The target is a putative colanic acid biosynthesis acetyltransferase from Verrucomicrobiota, possibly a single domain of the full protein. Its binding site is a largely hydrophobic stretch near the N-terminus, made of helices and a connecting loop. The binder is a 66-residue miniprotein with two helices joined by a loop.

Target sequence: MKEPQHDSFQINLAECRTDWPASTKLKRGLWQCLCKPVYRLIPFRLSGIRIAILRVFGARIGHHCNIQKRVDILMPWNLEMGDYVALAHDTVLLNFARIRIESMSVVSQHSHLCTGSHDTSDPHFKLIYEPITIEAESWIASGAFVGPGVRIGRGCVIAARSVVTKDQPAWSICGGHPCKKLKERIVNNS

Starting binder: SEEEEFEELKKDVEEDMKELAEIVDKMDDYDFDDPELSDEAKELLSKFMKKAEKIMKKINDFEKKQ

This is the structural model for those sequences.
Amino acid sequence: MKEPQHDSFQINLAECRTDWPASTKLKRGLWQCLCKPVYRLIPFRLSGIRIAILRVFGARIGHHCNIQKRVDILMPWNLEMGDYVALAHDTVLLNFARIRIESMSVVSQHSHLCTGSHDTSDPHFKLIYEPITIEAESWIASGAFVGPGVRIGRGCVIAARSVVTKDQPAWSICGGHPCKKLKERIVNNS
Amino acid sequence: SEEEEFEELKKDVEEDMKELAEIVDKMDDYDFDDPELSDEAKELLSKFMKKAEKIMKKINDFEKKQ
Repeated sequence: MKEPQHDSFQINLAECRTDWPASTKLKRGLWQCLCKPVYRLIPFRLSGIRIAILRVFGARIGHHCNIQKRVDILMPWNLEMGDYVALAHDTVLLNFARIRIESMSVVSQHSHLCTGSHDTSDPHFKLIYEPITIEAESWIASGAFVGPGVRIGRGCVIAARSVVTKDQPAWSICGGHPCKKLKERIVNNS
Repeated sequence: SEEEEFEELKKDVEEDMKELAEIVDKMDDYDFDDPELSDEAKELLSKFMKKAEKIMKKINDFEKKQ
């Protein structure tokens, strides 16, 4: 009884709102509650069926892609993948906005690609979204985090467990927290 | 109105989702880890895909009109 609750707070989560269209909320309900459980039942050996389910939900996925078990995709209709793209097991795509993964790219296990954040200055904790682009021939190594609005340049390697919150240059090996270029990526001619 | 159109869509989609839920419930009877996927399991998966596609088309068509 001694503390006026809302008078002493500068952050008011009760006023936190999302501005998603009602149709988007309906698609999220359909995917999350009914169809994602089926998608998760499909074993690794049937990767083509997993991809077909995602395409029904609007994902644009090229040829010769591989999506392993327990790859969690928030909104399949916001996913674009080129040809020969691999998503390893237990990756998480929080694609409130578009995630585009271009051809010949690999996202290794346990990595998180997150297009969403919150405005830290907003007393109502406003959600913000910005797309992620992983350009062709890139490799996101195990356990990396890629944040909203980041572009990973063509041929870039993101070292394991890196935290990537800014664009990374092409044909580079990058790593760390914060993630930065460590050296050039050299591909052998064999 | 736009609100009335969405409520009509929502009602239609919710009815389809009930039918989809029945298909999903039946799929729990099958072991999709079995290397030999039975004809019955394949048929259920096909029905699931067709129904889900129908629902998504309705929602997407509504979005195009907006």

Each effect reported here rests on a computed assessment of a predicted structure, and nothing is measured. Every mutant is built on the running best and compared with it, beginning with the starting binder. All swaps are in the binder.

With F6->Y/E63->F, predicted affinity falls sharply. In the starting design, F6 of helix 1 rests on target A22 and L26, while E63 of helix 2 hydrogen-bonds to target S23 and forms a salt bridge with K27. Phenylalanine can make neither polar bond, but the mutant has no reliable pose in which to trace the loss.

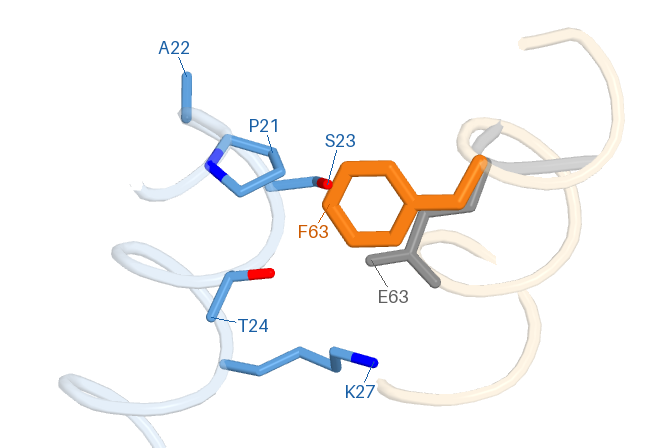
E63->F overlaid on the earlier pose near target A22, S23 and K27, with the old side chain gray, the new one orange and target residues blue. Here and below, any dashes link polar atoms that lie close in one sampled model; only those that persist from model to model count as bonds in the text.

E36->A/E63->F is computed to be unfavorable. Loop residue E36 only grazes target R45, and alanine makes no lasting contact. F63 lies against target A22 and S23 without the hydrogen bond or salt bridge. Binder N60 picks up a hydrogen bond to target K27, while V13 leaves target L26. The ring seems a poor substitute for the charge, though the other swap may contribute.

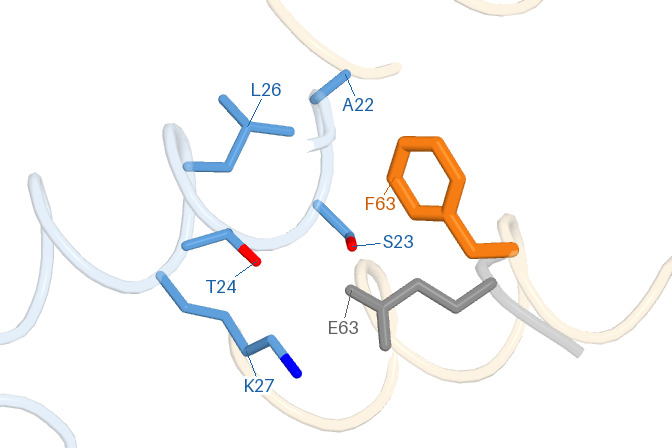
E63->F beside target A22, S23 and K27.

A21->M/N60->D brings a large predicted loss. Both original residues are peripheral, A21 of helix 1 brushing target L34 and N60 of helix 2 brushing target K27. An acid near a lysine looks attractive, yet no dependable pose emerges, and these faint contacts do not explain why.

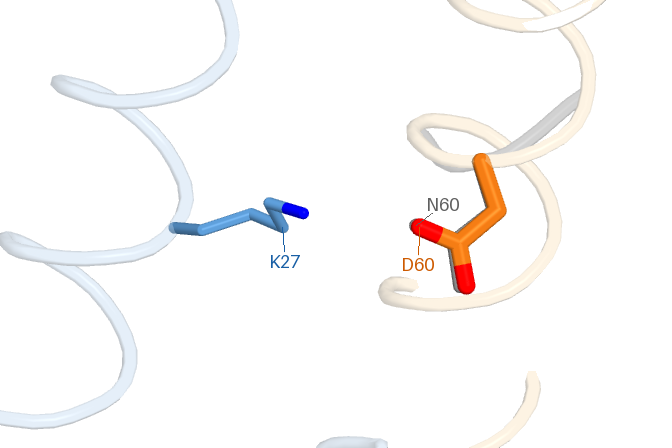
N60->D near target K27.

The mutant K10->W/E63->W is expected to be a much weaker binder. K10, on helix 1, makes only glancing contact with target L26. Its placement in the mutant is uncertain, as is the whole pose, but tryptophan at 63 cannot pair with the charge of target K27, a plausible part of the cost.

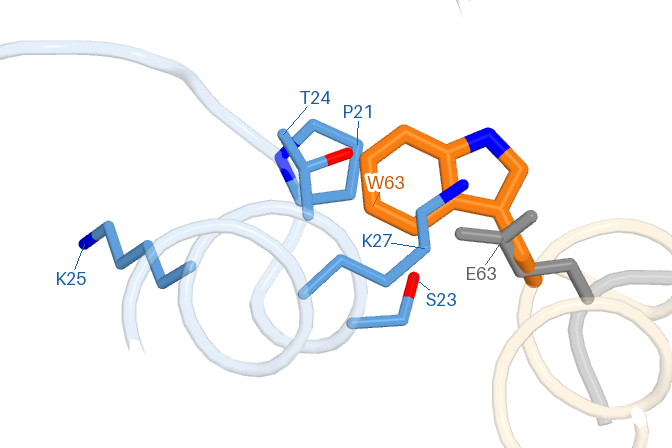
E63->W overlaid on the earlier pose near target S23, T24 and K27.

V24->I/D33->W is predicted to weaken binding. On helix 1, the larger I24 reaches target L34 as well as V38, but binder M27 loses V38. In the loop, D33 gives up a salt bridge to target K69 for a tryptophan that merely skims target L41 and P43. Binder D34 loses its backbone hydrogen bond to target R45, while N60 gains a bond to K27. The added bulk apparently buys too little packing to cover the losses.

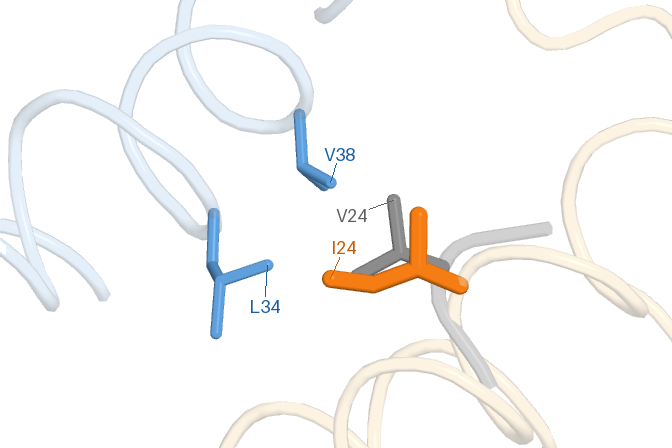
V24->I beside target L34 and V38.

D33->T/P35->W gives a predicted gain and becomes the running best. T33 only grazes target P43, and both the K69 salt bridge and binder D34's bond to target R45 disappear, so neither is indispensable. Where P35 hardly reached R45, W35 lies against target F44 and R45, and binder L37 now meets target L46. A broad indole suits the flat face of an arginine, making it a likely contributor, although the swaps are not tested apart.

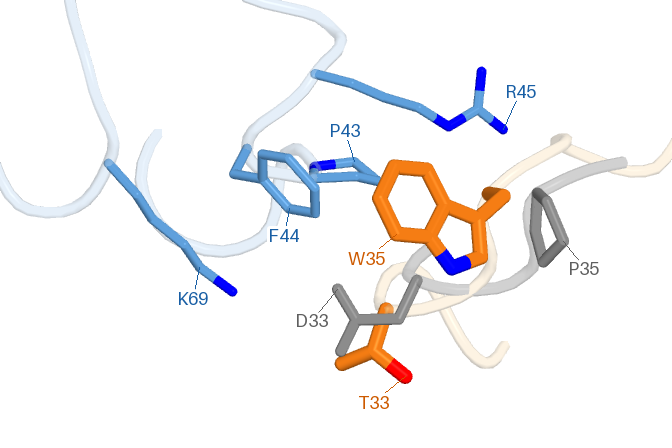
P35->W and D33->T with target P43, F44, R45 and K69.

For A21->G/L45->A, the predicted loss is large. L45, on helix 2, sits against target I49, a contact alanine is probably too short to keep. Glycine at the marginal position 21 may also loosen helix 1. With no trustworthy pose, the two possibilities remain unresolved.

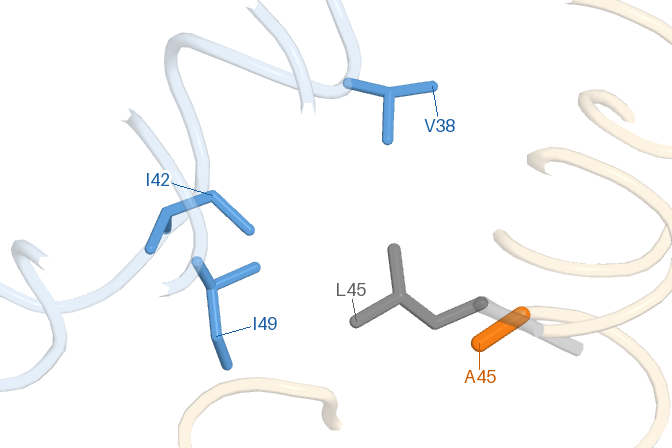
L45->A near target V38, I42 and I49.

Predicted affinity falls steeply with M17->V/E63->T, and the pose is again uncertain. M17 extends from helix 1 to target L30 and L34, whereas valine is shorter and less suited to a helix. Threonine at 63 could still hydrogen-bond, but lacks the charge for target K27.

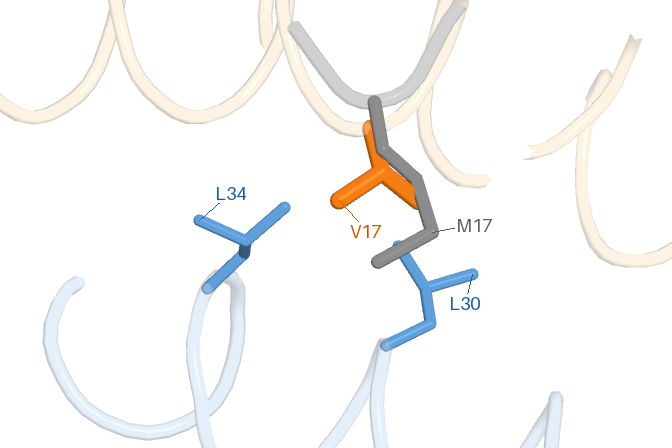
M17->V overlaid on the earlier pose near target L30 and L34.

K10->L/A52->Y is computed to be strongly unfavorable. K10 is at the rim, beside target L26, but A52 of helix 2 directly contacts target F57. Where a methyl group already reaches the target, a tyrosine ring may have no room. This remains an inference, since the mutant finds no reliable pose.

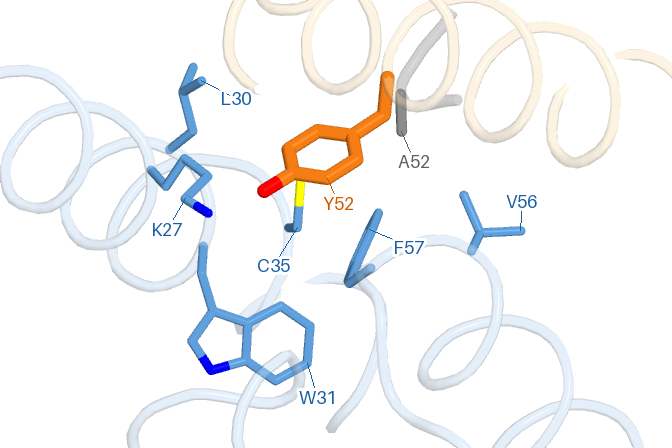
A52->Y among target L30, W31, C35, V56 and F57.

L20->F/N60->A is predicted to weaken binding greatly. On helix 1, F20 extends leucine's contact with target L34 to L30 and C35, while A60 loses the faint touch on target K27. In the binder loop, F32 gains target P43 and W35 loses F44. The contacts do not account for so large a drop, and wider contact need not mean better fit.

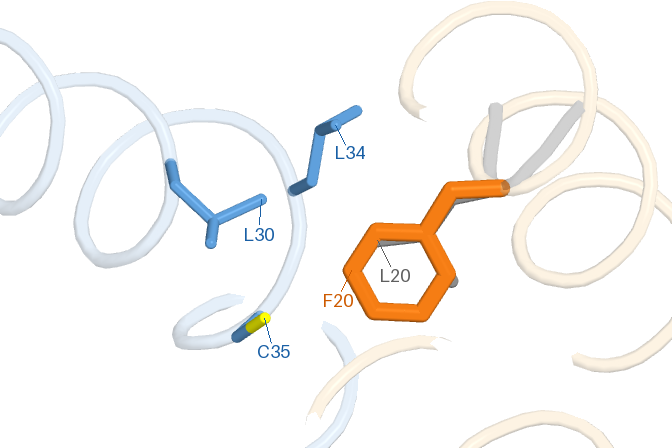
L20->F against target L30, L34 and C35.

M49->L/M56->L, both in helix 2, produces a large predicted loss. L49 keeps target I53 and V56 but loses A52, and L56 keeps target K27, L30 and F57 while adding V56. Binder F48 slips off target I53, and W35 off F44. Flexible, unbranched methionine may follow this surface better than leucine at one or both positions.

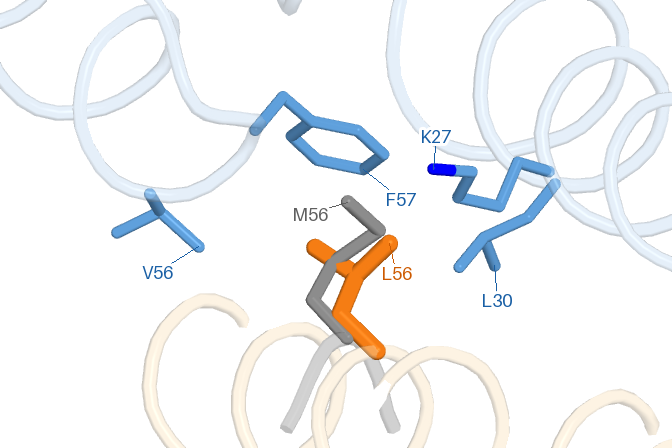
M56->L with target K27, L30, V56 and F57.

With V13->I/F32->Y, predicted affinity rises, and this mutant becomes the running best. I13, on helix 1, touches target L26 less than valine did, and Y32 lies on target L41 just as phenylalanine did. Binder V24 gains target L34 as M17 loses it. These small shifts offer no clear explanation for the gain.

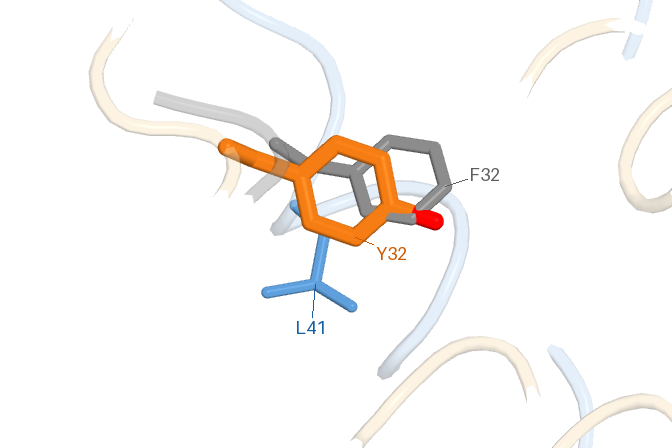
F32->Y beside target L41.

Y32->F/L37->I leaves predicted affinity about the same, and the running best stands. F32 contacts target L41 and P43, and I37 preserves leucine's contact with target L46. Unless the swaps offset each other, the tyrosine hydroxyl matters little, which tentatively points to I13 as the source of the preceding gain.

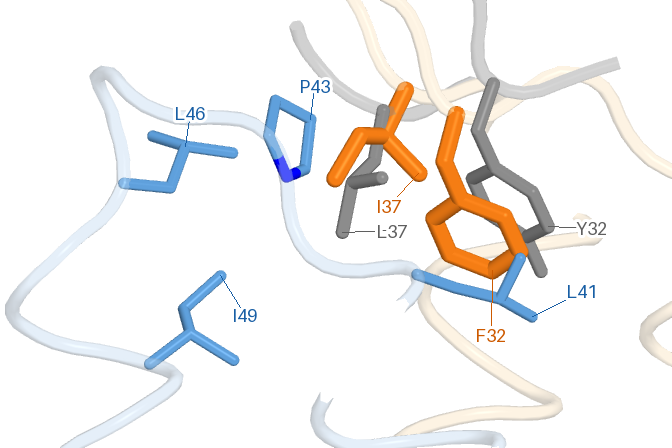
L37->I and Y32->F with target L41, P43, L46 and I49.

D29->E/L45->I is computed to be roughly neutral and is not carried forward. Neither acid at 29, at the end of helix 1, holds a contact with the target. At 45, isoleucine rests on target I42 instead of I49, suggesting that an aliphatic side chain of this size can use either neighbor.

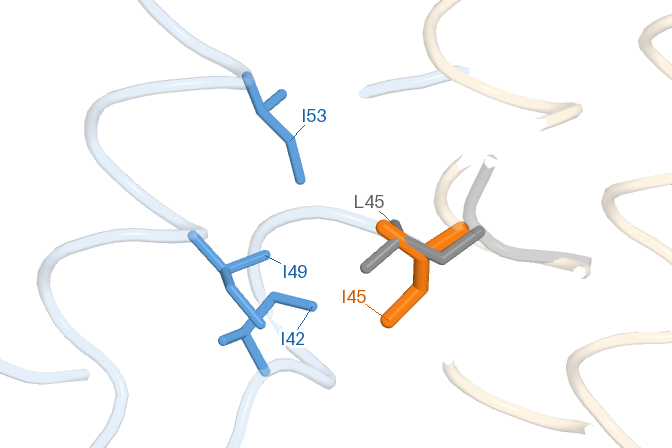
L45->I near target I42, I49 and I53.

D34->Q/F48->R is expected to make a far weaker binder. Loop position 34 only brushes target P43 before and after. F48, on helix 2, nestles among target C35, V38 and I53; arginine keeps only V38 and hydrogen-bonds to the backbone of target L34. Binder V24 and M27 also lose their packing. A charge in this nonpolar hollow probably costs more than the new bond repays.

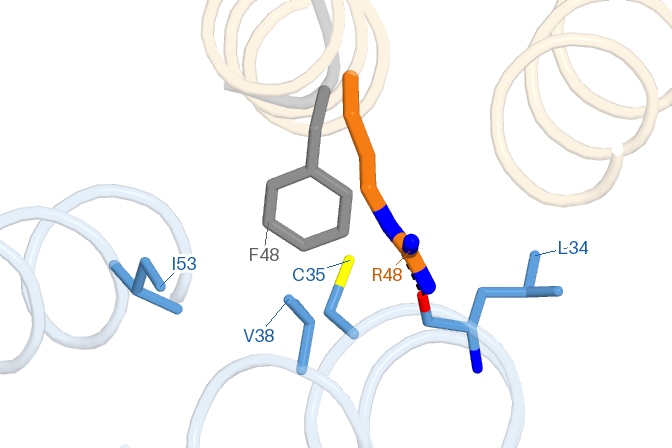
F48->R among target L34, C35, V38 and I53.

F48->L/I55->M also carries a large predicted loss. L48 retains target V38 but no longer reaches C35 or I53. M55, on helix 2, sits more firmly on target L30, and binder L9, M17 and I59 gain contacts while V24 and F62 lose some. Since leucine is nonpolar too, the hollow appears to need the size and shape of a ring.

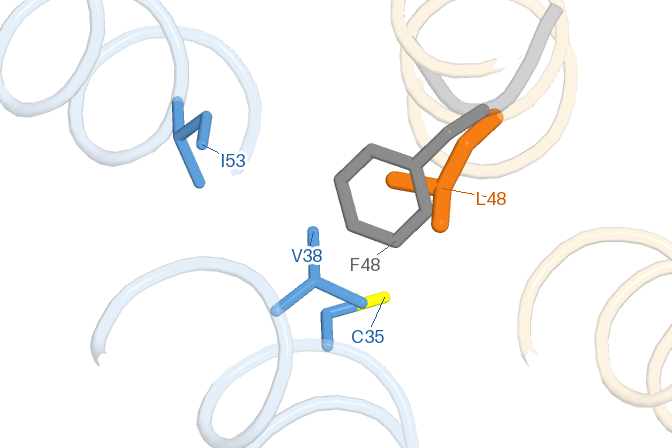
F48->L with target C35, V38 and I53.

Predicted affinity falls with F6->Y/E63->D. D63 preserves the hydrogen bond to target S23 and the salt bridge to K27, but loses glutamate's packing on S23. Y6 keeps target A22 while leaving S23 and L26. Binder I59 shifts from target L26 to S23, and F62 loses S23. The polar bonds alone seem insufficient when the packing around them thins.

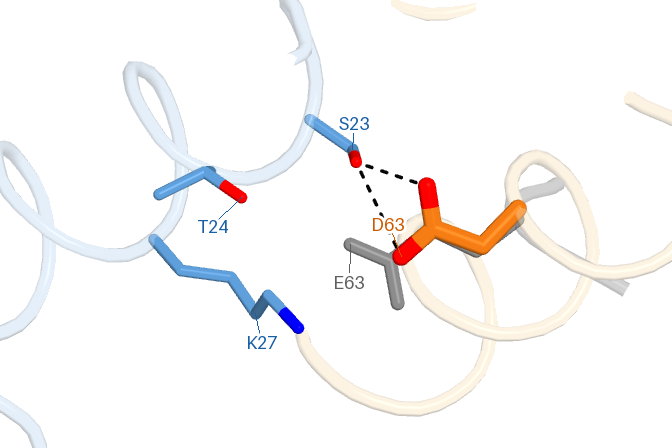
E63->D with target S23, T24 and K27.

F48->Y/F62->I is computed to be unfavorable. Y48 keeps target C35, V38 and I53 and adds a hydrogen bond to the C35 backbone. Near the end of helix 2, I62 gives up phenylalanine's contact with target S23 and scarcely reaches L26. Binder E63 loses its bond to S23 as Q66 forms one; F6 and V24 lose packing while M17 and I59 gain some. The cost could lie in burying a hydroxyl, in disturbing the helix end, or in both.

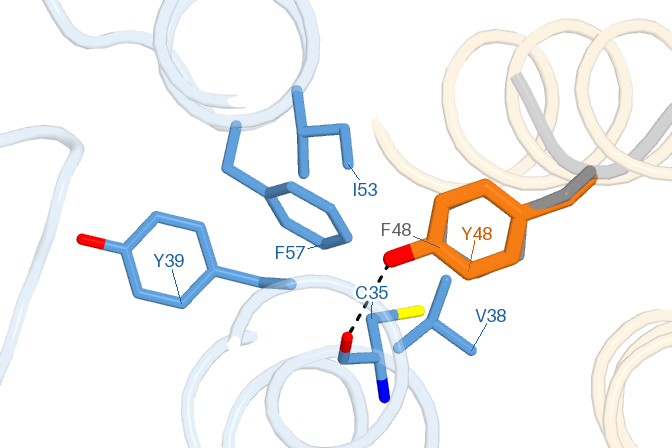
F48->Y among target C35, V38, Y39, I53 and F57.

The overall best carries V13->I/F32->Y/D33->T/P35->W. It has a confidently modelled interface and is expected to be a much stronger binder than the start.

Final binder: SEEEEFEELKKDIEEDMKELAEIVDKMDDYDYTDWELSDEAKELLSKFMKKAEKIMKKINDFEKKQ

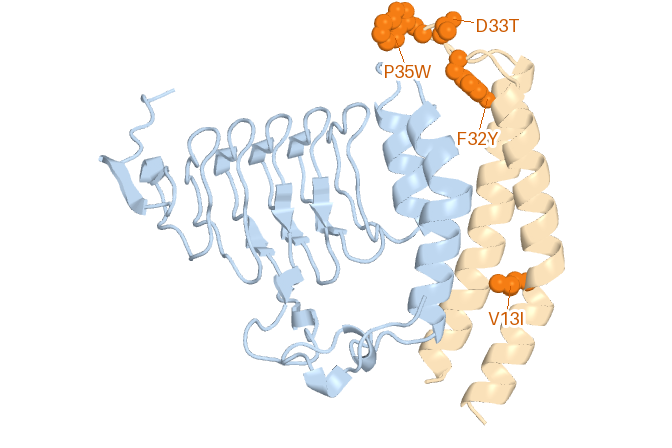
The final complex, with the target pale blue, the binder pale orange and the side chains that differ from the start as orange spheres.

The predictions favor a continuous nonpolar face whose side chains fit closely, though paired swaps leave each position's share uncertain. Binder helix 2 offers phenylalanine at 48 to target C35, V38 and I53, leucine or isoleucine at 45 to I49 or I42, a small alanine at 52 to F57, and methionines at 49 and 56 to the surface around I53 and L30. Binder helix 1 covers target L26, L30, L34 and V38 with F6, M17, L20, V24 and M27, and the best design has isoleucine at 13.

At one end of this face, the predictions favor glutamate at binder 63 for target S23 and K27, supported by binder I59 and F62. At the other, they favor a binder loop with an aromatic ring at 32 on target L41, tryptophan at 35 on R45, accompanied by threonine at 33, and leucine or isoleucine at 37 on L46. Mutants that replace binder F48 or E63, enlarge L20 or A52, shorten M17 or L45, or exchange both helix 2 methionines for leucine all show predicted losses, even when they add a contact or a hydrogen bond.